Editing a nanobody against a phytocyanin domain-containing protein

The target was a phytocyanin domain-containing protein from Liliopsida.

Target sequence: MKKLILVVIWGTFLTGGQQRSAAVEHIVGNSTWTIPASNSYYNDWARNTTFLVGDDLVFKFETGFYDMIQVSREEYEGCRYENPYRSFVIGPAKITFREEGTFYYLCSFGNYCSLGMNFYVYVQA

Starting nanobody, numbered sequentially along the chain: EVQLVESGGGLVQPGGSLRLSCAASGRGLGIYVAGWFRQAPGKGRELVASIRWGSGSTYYPDSVEGRFTISRDNAKRMVYLQMNSLRAEDTAVYYCAADVITPGRRPKRYWGQGTQVTVSS

The predicted pose of the binder on its target:
Amino acid sequence: MKKLILVVIWGTFLTGGQQRSAAVEHIVGNSTWTIPASNSYYNDWARNTTFLVGDDLVFKFETGFYDMIQVSREEYEGCRYENPYRSFVIGPAKITFREEGTFYYLCSFGNYCSLGMNFYVYVQA
Amino acid sequence: EVQLVESGGGLVQPGGSLRLSCAASGRGLGIYVAGWFRQAPGKGRELVASIRWGSGSTYYPDSVEGRFTISRDNAKRMVYLQMNSLRAEDTAVYYCAADVITPGRRPKRYWGQGTQVTVSS
Repeated sequence: MKKLILVVIWGTFLTGGQQRSAAVEHIVGNSTWTIPASNSYYNDWARNTTFLVGDDLVFKFETGFYDMIQVSREEYEGCRYENPYRSFVIGPAKITFREEGTFYYLCSFGNYCSLGMNFYVYVQA
Repeated sequence: EVQLVESGGGLVQPGGSLRLSCAASGRGLGIYVAGWFRQAPGKGRELVASIRWGSGSTYYPDSVEGRFTISRDNAKRMVYLQMNSLRAEDTAVYYCAADVITPGRRPKRYWGQGTQVTVSS
């Protein structure tokens, strides 16, 4: 009885522990932060990536040609940025995830957000 | 077909000035942002100035701020870089770049062929 309970607890802990290896640095889109070829490019990348608390998010963009604005869900859905949580105008930009949650990002230049310079991430504890 | 063509490069003494020009051509083109980049031998390409086309807002890195001025002429589709108080470390090939939209296409980055600027006594 105690050995079976310890094995189950140990197995569960090891499975959980294996997913908390060294923090990962995620290069947004695995390349530069720019106007993508399709509107879904960055969200497709984000959906195929696991983000954990402690991980870094890196935006590689040319200063003066792009920016990165962290916004609310409501602003994200409308490509609005009047009340940003964070604004980065100098590239490259690096963000460390300090807590679990859903975070929304876009570029404020021209109509670039509407052209697919936007995405959101789910960050797990 | 979108083309960016630079001109105005050359040899200049330290402390001198040069003005670079970039002509954008193409049917029905619109410009979102334009800028100047430079690349010295053995170094990476770096931005030296940009201008948001609509607002006219500019950006300069610390290395050139106060010495370089970007401007544009919307009617002529021209981008200019006035370079003053030139130093030996400003020696590089200077490239014009712009994010350009044309009818029926998504916007994309276009690059000129580059113009050499050499600052030497």

All structures and binding effects described here came from computation, and none was measured.

Candidate 1. Under two edits in the binder's CDR2, Ser50 to Leu and Arg52 to Phe, predicted binding to the target was far worse. In the starting design, Ser50 had hydrogen-bonded to the backbone of target Gly64 and rested against Gly64 and Phe65. Arg52 had bonded to the backbone of target Ser108 and lain against Phe109. The variant could not be placed reliably on the target, so its own contacts were unknown. Neither leucine nor phenylalanine has a side chain that can bond to a backbone, which may explain the loss, but the blame could not be divided between them. The starting design remained the running best.

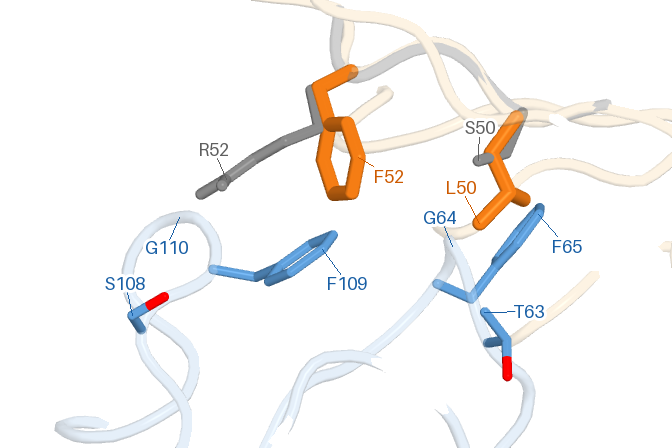
Ser50 to Leu and Arg52 to Phe, overlaid on the earlier pose near target Gly64, Phe65, Ser108 and Phe109, with old side chains gray, new ones orange and target residues blue. Only one of the repeated predictions is pictured each time, with dashes for its possible hydrogen bonds; the description keeps to bonds found in a majority of the models.

Candidate 2. Val33 to Phe in CDR1, paired with Arg109 to His in CDR3, probably made a much worse binder, according to the prediction. Both original residues had touched target Phe65, and Arg109 had also formed a salt bridge with target Glu62 and a hydrogen bond with Tyr66. No dependable binding arrangement emerged for the variant. Histidine is shorter than arginine and mostly uncharged, so it would be a poor partner for the glutamate, while a new ring at position 33 might crowd Phe65. Either could have been enough, and neither edit was kept.

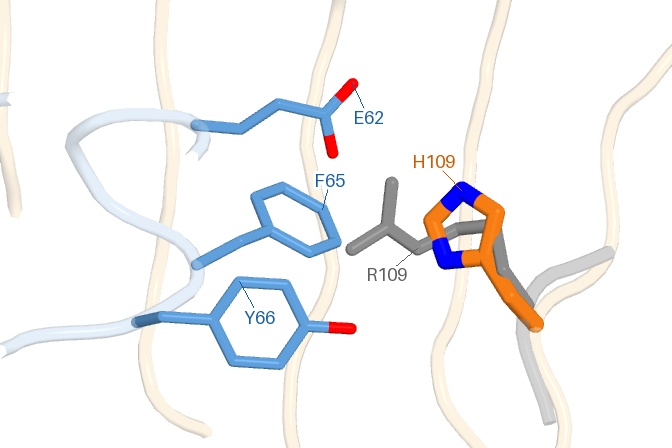
Arg109 to His, superimposed on the earlier pose beside target Glu62, Phe65 and Tyr66.

Candidate 3. The Arg106 to Tyr variant, set against the running best, was predicted to be a far weaker binder. This CDR3 arginine had hydrogen-bonded to target Asn39 and to the backbone at Pro36, Ala37 and Leu115, while leaning on Ala37, Ser38 and Leu115. With tyrosine there, the position of the binder became uncertain. Because the edit came alone, the loss could be assigned to it. Arginine carries a fan of hydrogen-bond donors on a flexible stalk, well suited to backbone carbonyls, and a stiff ring tipped with a hydroxyl presumably could not stand in for that. The edit was dropped.

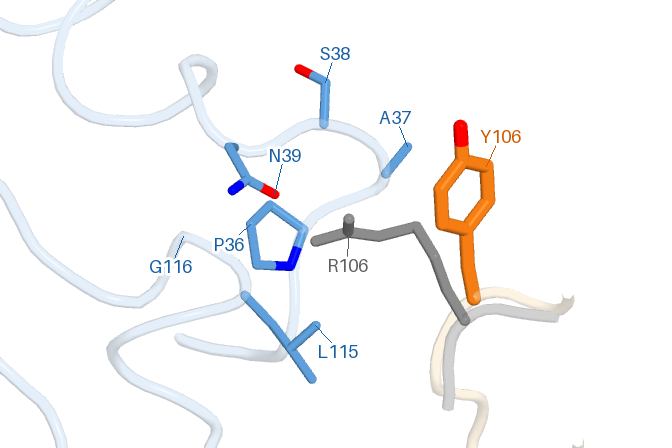
Arg106 to Tyr, overlaid on the earlier pose among target Pro36, Ala37, Ser38, Asn39 and Leu115.

Candidate 4. With Arg106 to Tyr and the neighboring Pro107 to Tyr made together, predicted engagement of the target waned sharply. Besides the arginine's bonds, this variant gave up a CDR3 proline that had sat against target Leu115, and again no trustworthy complex resulted. The second tyrosine did not rescue the first. Since Arg106 to Tyr had been so damaging alone, little could be learned about position 107, and the running best stayed as it was.

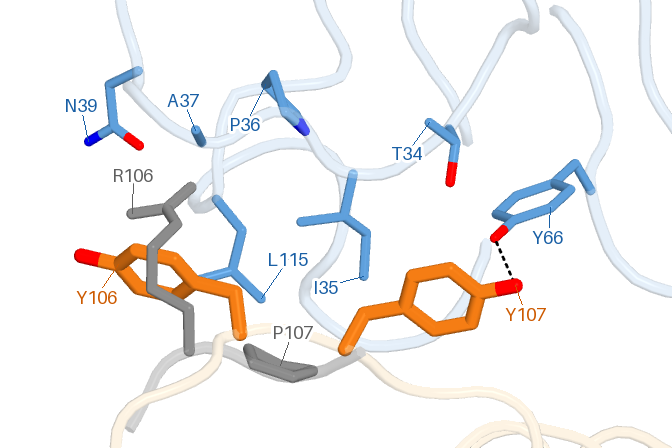
Arg106 to Tyr and Pro107 to Tyr, with target residues including Ile35, Pro36, Ala37, Asn39 and Leu115.

Candidate 5. Modeling suggested that, upon changing Tyr59 to Leu in CDR2, the binder gained affinity for the target. The tyrosine had lain against target Thr63 and Gly64, whereas the leucine touched Thr63 and Val89. Nearby, the binder's framework Leu47 moved its contact from target Phe65 to Thr63. Some hydrogen bonds disappeared, from binder Asp99 to target Tyr66 and from binder Arg106 to the target's Ala37 backbone, so these were evidently dispensable. The tyrosine's hydroxyl had made no bond to the target, and a smaller aliphatic side chain may simply have fitted this patch more comfortably. This variant became the running best.

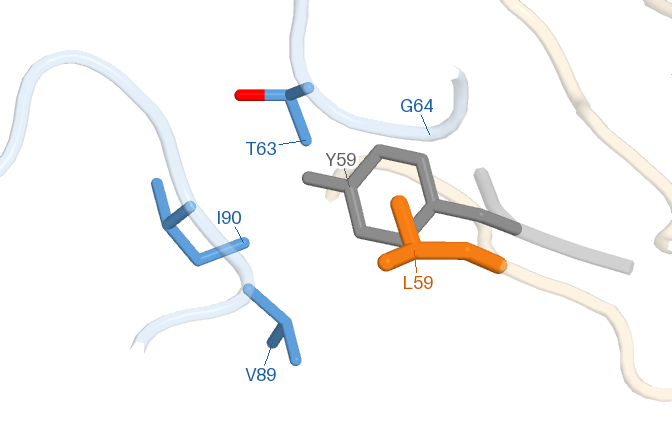
Tyr59 to Leu, beside target Thr63, Gly64, Val89 and Ile90.

Candidate 6. Under Ala34 to Thr in CDR1 and Arg109 to Lys in CDR3, binding was predicted to be worse. Position 34 only grazed target Phe65, before and after. Lysine at 109 still touched Phe65 but lost the salt bridge to target Glu62 and the bond to Tyr66. The binder's Arg45 paired with Glu62 instead, and its Tyr32 and Leu47 picked up contacts with target Asn111 and Gly64 respectively, while its Arg52 lost the bond to target Ser108. Keeping the positive charge thus did not preserve the interactions, perhaps because lysine lacks arginine's reach and broad, flat tip. The threonine may also have contributed, and both edits were discarded.

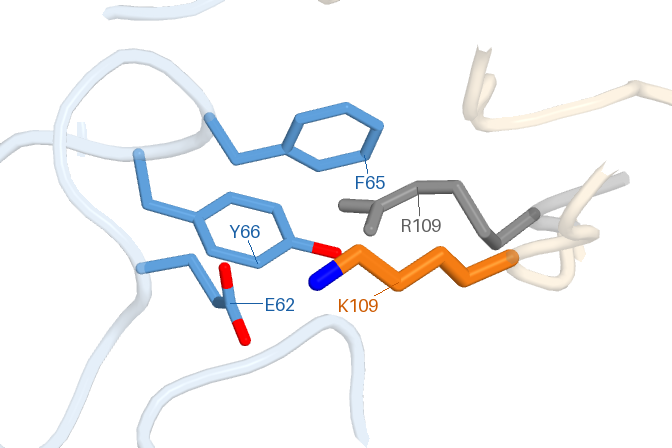
Arg109 to Lys, next to target Glu62, Phe65 and Tyr66.

Candidate 7. Gly35 to Leu in CDR1, combined with Pro107 to Tyr in CDR3, was computed to give what was probably a much worse binder. Gly35 had only brushed target Phe65, and Pro107 had nestled against target Ile35 and Leu115. The variant found no convincing placement. A glycine so near Phe65 may leave space that leucine would overfill, and replacing proline both adds bulk and removes a restraint on the loop. These explanations could not be separated, and the design from candidate 5 stayed in place.

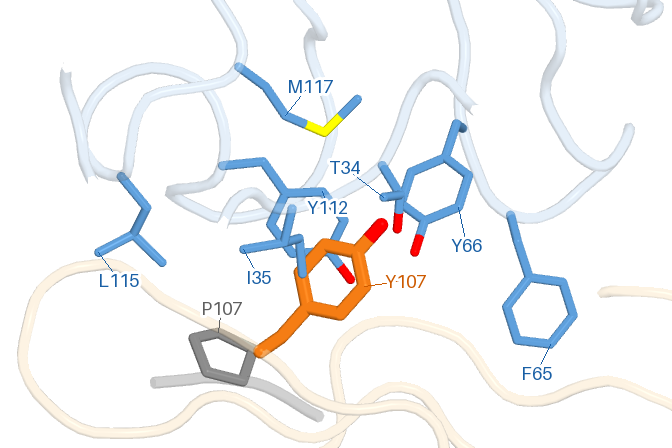
Pro107 to Tyr, superimposed on the earlier pose near target Ile35, Tyr66, Tyr112 and Leu115.

Candidate 8. The variant carrying Tyr32 to Phe in CDR1 and Thr102 to Gly in CDR3, set against the running best, was a stronger binder in the prediction. Phenylalanine kept the ring's contacts with target Gly110 and Tyr112 but gave up the hydrogen bond to Asn111. Position 102 had no lasting contact in either form. Elsewhere, the backbone of binder Arg105 now bonded to target Asn111, binder Leu59 reached target Ile90, and binder Pro107 traded target Leu115 for Tyr112. Binder Arg106 lost its bond to the Leu115 backbone, and binder Asp99 no longer pressed against Tyr112. Glycine may have let CDR3 settle differently, though neither edit could be credited alone. Both were carried forward.

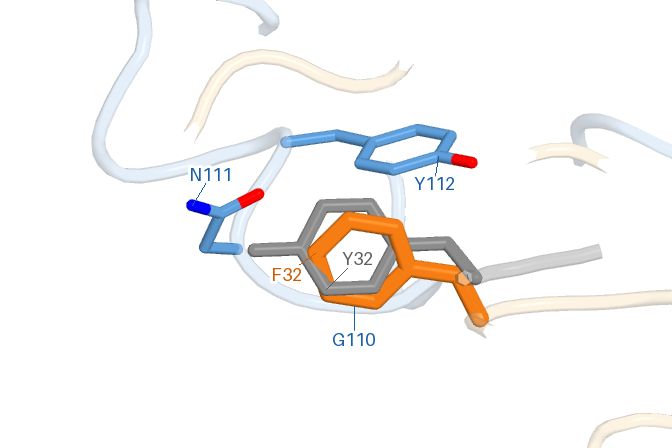
Tyr32 to Phe, against target Gly110, Asn111 and Tyr112.

Candidate 9. Predicted engagement of the target by the Arg105 to Gly variant persisted essentially unchanged. This CDR3 residue bonded to target Asn111 through its backbone, and glycine made the same bond. A main-chain interaction can survive the removal of an entire side chain, which is probably why the edit mattered so little. With no clear gain, the running best kept Arg105.

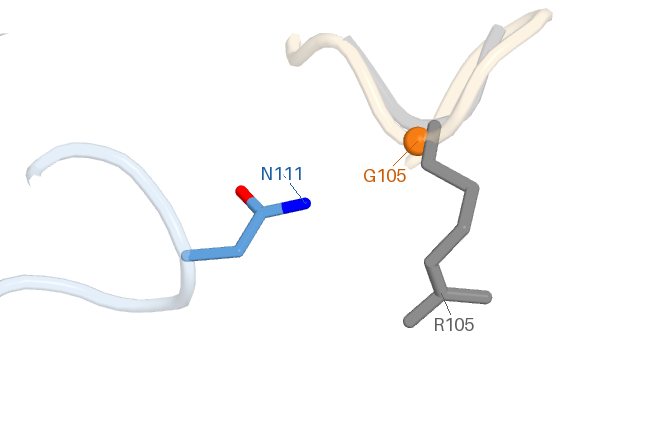
Arg105 to Gly, beside target Asn111.

Candidate 10. Modeling suggested that, upon the CDR1 edits Ala34 to Ile and Gly35 to Ala, the binder lost a great deal of affinity. Both original residues had made only glancing contact with target Phe65, and the variant could not be positioned with any certainty. Such faint contacts did not explain the loss. Added bulk may have disturbed the nanobody's own packing or the space around Phe65, an inference consistent with candidates 6 and 7, although neither position was ever edited alone. The edits were not retained.

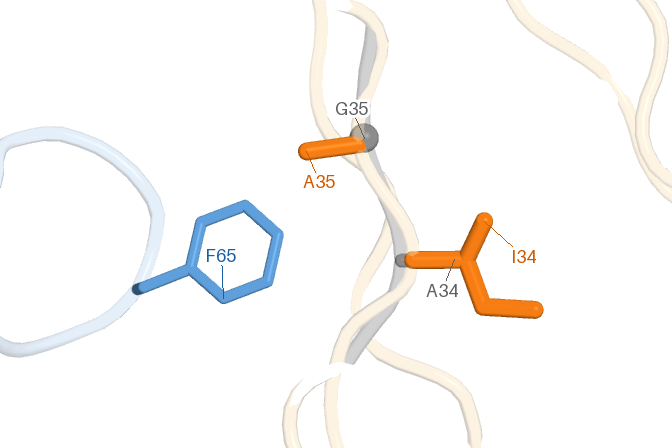
Ala34 to Ile and Gly35 to Ala, overlaid on the earlier pose near target Phe65.

Candidate 11. Under Pro103 to Ser in CDR3, predicted binding to the target was better. Neither the proline nor the serine held a steady contact with the target, and no contacts were gained or lost elsewhere, so the interface offered no explanation. Serine allows the backbone more freedom and suits an exposed position, which might have eased the loop into its bound shape. The variant became the running best.

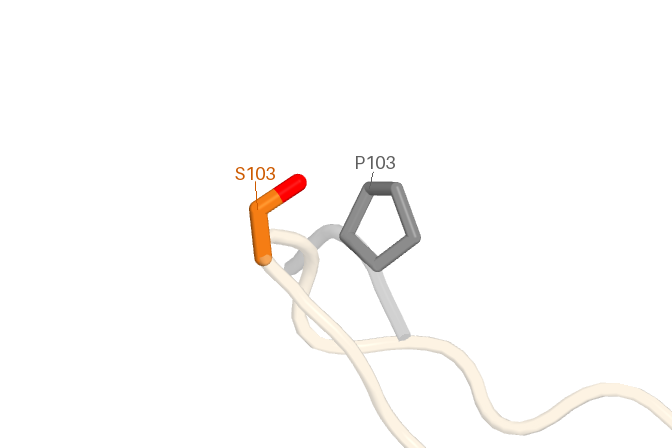
Pro103 to Ser, with the old binder laid onto the new pose and no target residue near enough to be drawn.

Candidate 12. Phe32 to Tyr in CDR1, together with Asp99 to Gln in CDR3, probably produced a much worse binder, going by the model. The restored tyrosine regained its hydrogen bond to target Asn111 and still touched Asn111 and Tyr112, but left Gly110. Asp99 had bonded to target Tyr112 and rested against it and Phe65. Glutamine kept the Phe65 contact but lost Tyr112, bonding to Tyr66 instead, and binder Leu59 slipped away from target Ile90. A short, charged aspartate is a good acceptor for a tyrosine hydroxyl, so its replacement was a plausible cause, but the reversal at 32 may have shared the blame. New hydrogen bonds did not make up for what was lost, and neither edit was kept.

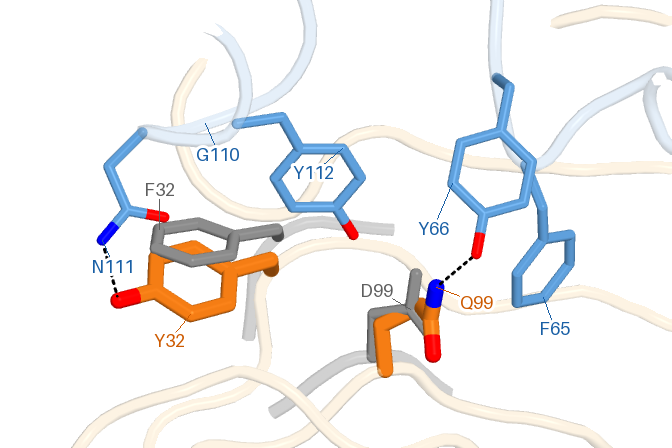
Phe32 to Tyr and Asp99 to Gln, with target Phe65, Tyr66, Gly110, Asn111 and Tyr112.

Candidate 13. The Arg106 to Leu variant, compared with the running best, was modeled as a far weaker binder. By this stage the CDR3 arginine was bonding to the backbone of target Pro36 and resting on Leu115. Leucine preserved the Leu115 contact, and binder Pro107 also came to touch that residue, but the hydrogen bond was gone. Read alongside candidate 3, this suggested that the position depended on arginine's polar tip, for which hydrophobic contact was no substitute. Arg106 stayed.

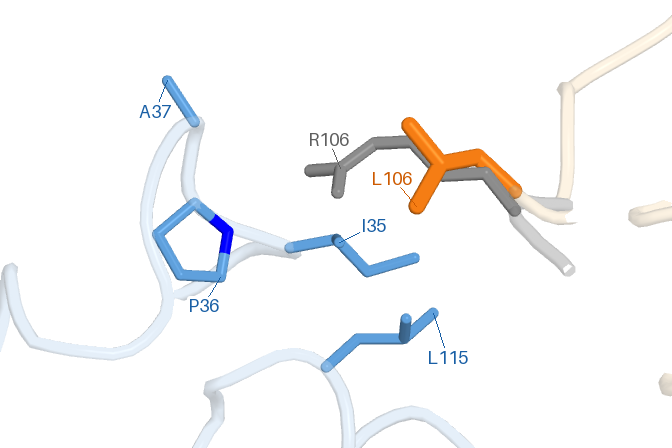
Arg106 to Leu, near target Ile35, Pro36, Ala37 and Leu115.

Candidate 14. When Arg105 to Gln was combined with Arg106 to Leu in CDR3, computed engagement of the target fell steeply. Arg105 had been bonding to target Asn111 through its backbone and also to Ser114, while Arg106 had held Pro36 and Leu115. Neither replacement kept a steady contact, although binder Pro107 again picked up target Leu115. This stretch of the loop appeared to have loosened. Leucine at 106 had already caused a large loss alone, so the glutamine's effect remained unclear, and both edits were set aside.

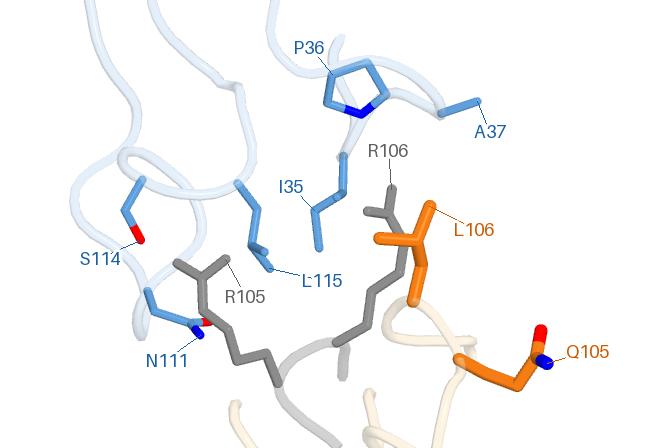
Arg105 to Gln and Arg106 to Leu, with target residues including Pro36, Asn111, Ser114 and Leu115.

Candidate 15. Modeling suggested that, upon Phe32 to Val in CDR1 and Leu59 to Val in CDR2, the binder gained affinity. Val32 kept target Gly110 and Tyr112 and exchanged Asn111 for Phe109. Val59 touched only target Gly64, giving up the leucine's contacts with Thr63, Val89 and Ile90. The gain therefore did not seem to come from wider contact. Compact side chains may have let the binder sit more easily against surfaces that each included a target glycine, though the separate contributions were unknown. Both edits were kept.

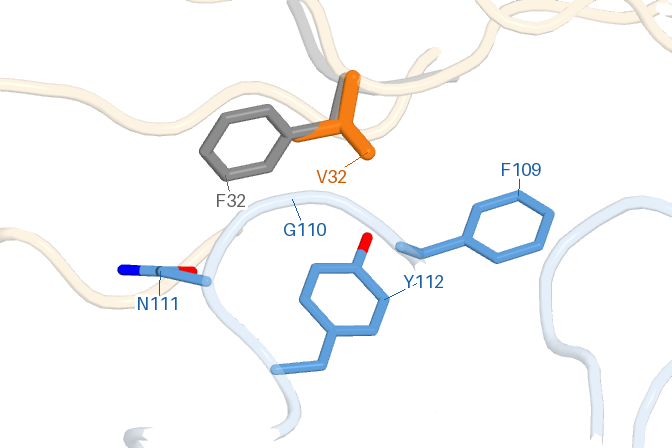
Phe32 to Val, against target Phe109, Gly110, Asn111 and Tyr112.

Candidate 15 was the best design overall and was predicted to bind far better than the start. Its net edits were Tyr32 to Val, Tyr59 to Val, Thr102 to Gly and Pro103 to Ser.

Final sequence: EVQLVESGGGLVQPGGSLRLSCAASGRGLGIVVAGWFRQAPGKGRELVASIRWGSGSTVYPDSVEGRFTISRDNAKRMVYLQMNSLRAEDTAVYYCAADVIGSGRRPKRYWGQGTQVTVSS

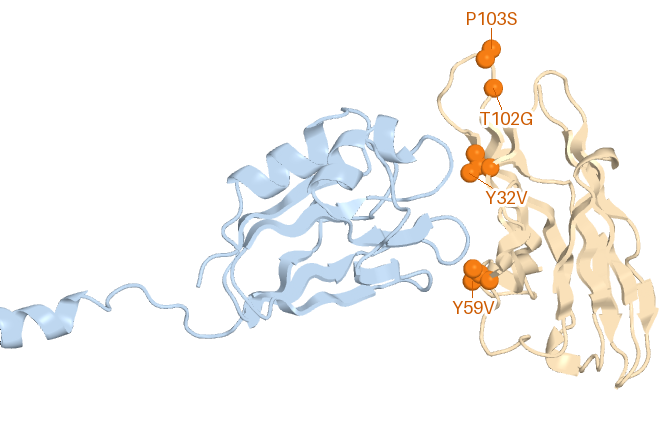
The whole final complex, with the target pale blue, the binder pale orange and the side chains that differ from the start shown as orange spheres.

The predictions favored a binder that gripped mainly the target's loops and enclosed its Phe65. In the confidently modeled final complex, binder Val33, Phe37, Leu47, Ser50, Asp99 and Arg109 all touched that ring. Around it lay precisely placed polar groups: binder Arg106 bonded to the backbone of target Pro36, Arg109 paired with target Glu62, Asp99 bonded to target Tyr112, Ser50 bonded to the target's Gly64 backbone, and Arg52 engaged target Asp67 and Ser108. The case for arginine at 106 was the firmest, since both tyrosine and leucine were very costly on their own. The other polar anchors were edited only in pairs, but each such variant fared worse.

Elsewhere on the binder, the predictions favored small hydrophobic side chains at 32 and 59, and glycine and serine at 102 and 103, away from the target. Position 105 seemed to need only its backbone. The things to avoid were trading the polar anchors for hydrophobic residues or near relatives and, more tentatively, adding bulk at binder positions 33 to 35 or at Pro107.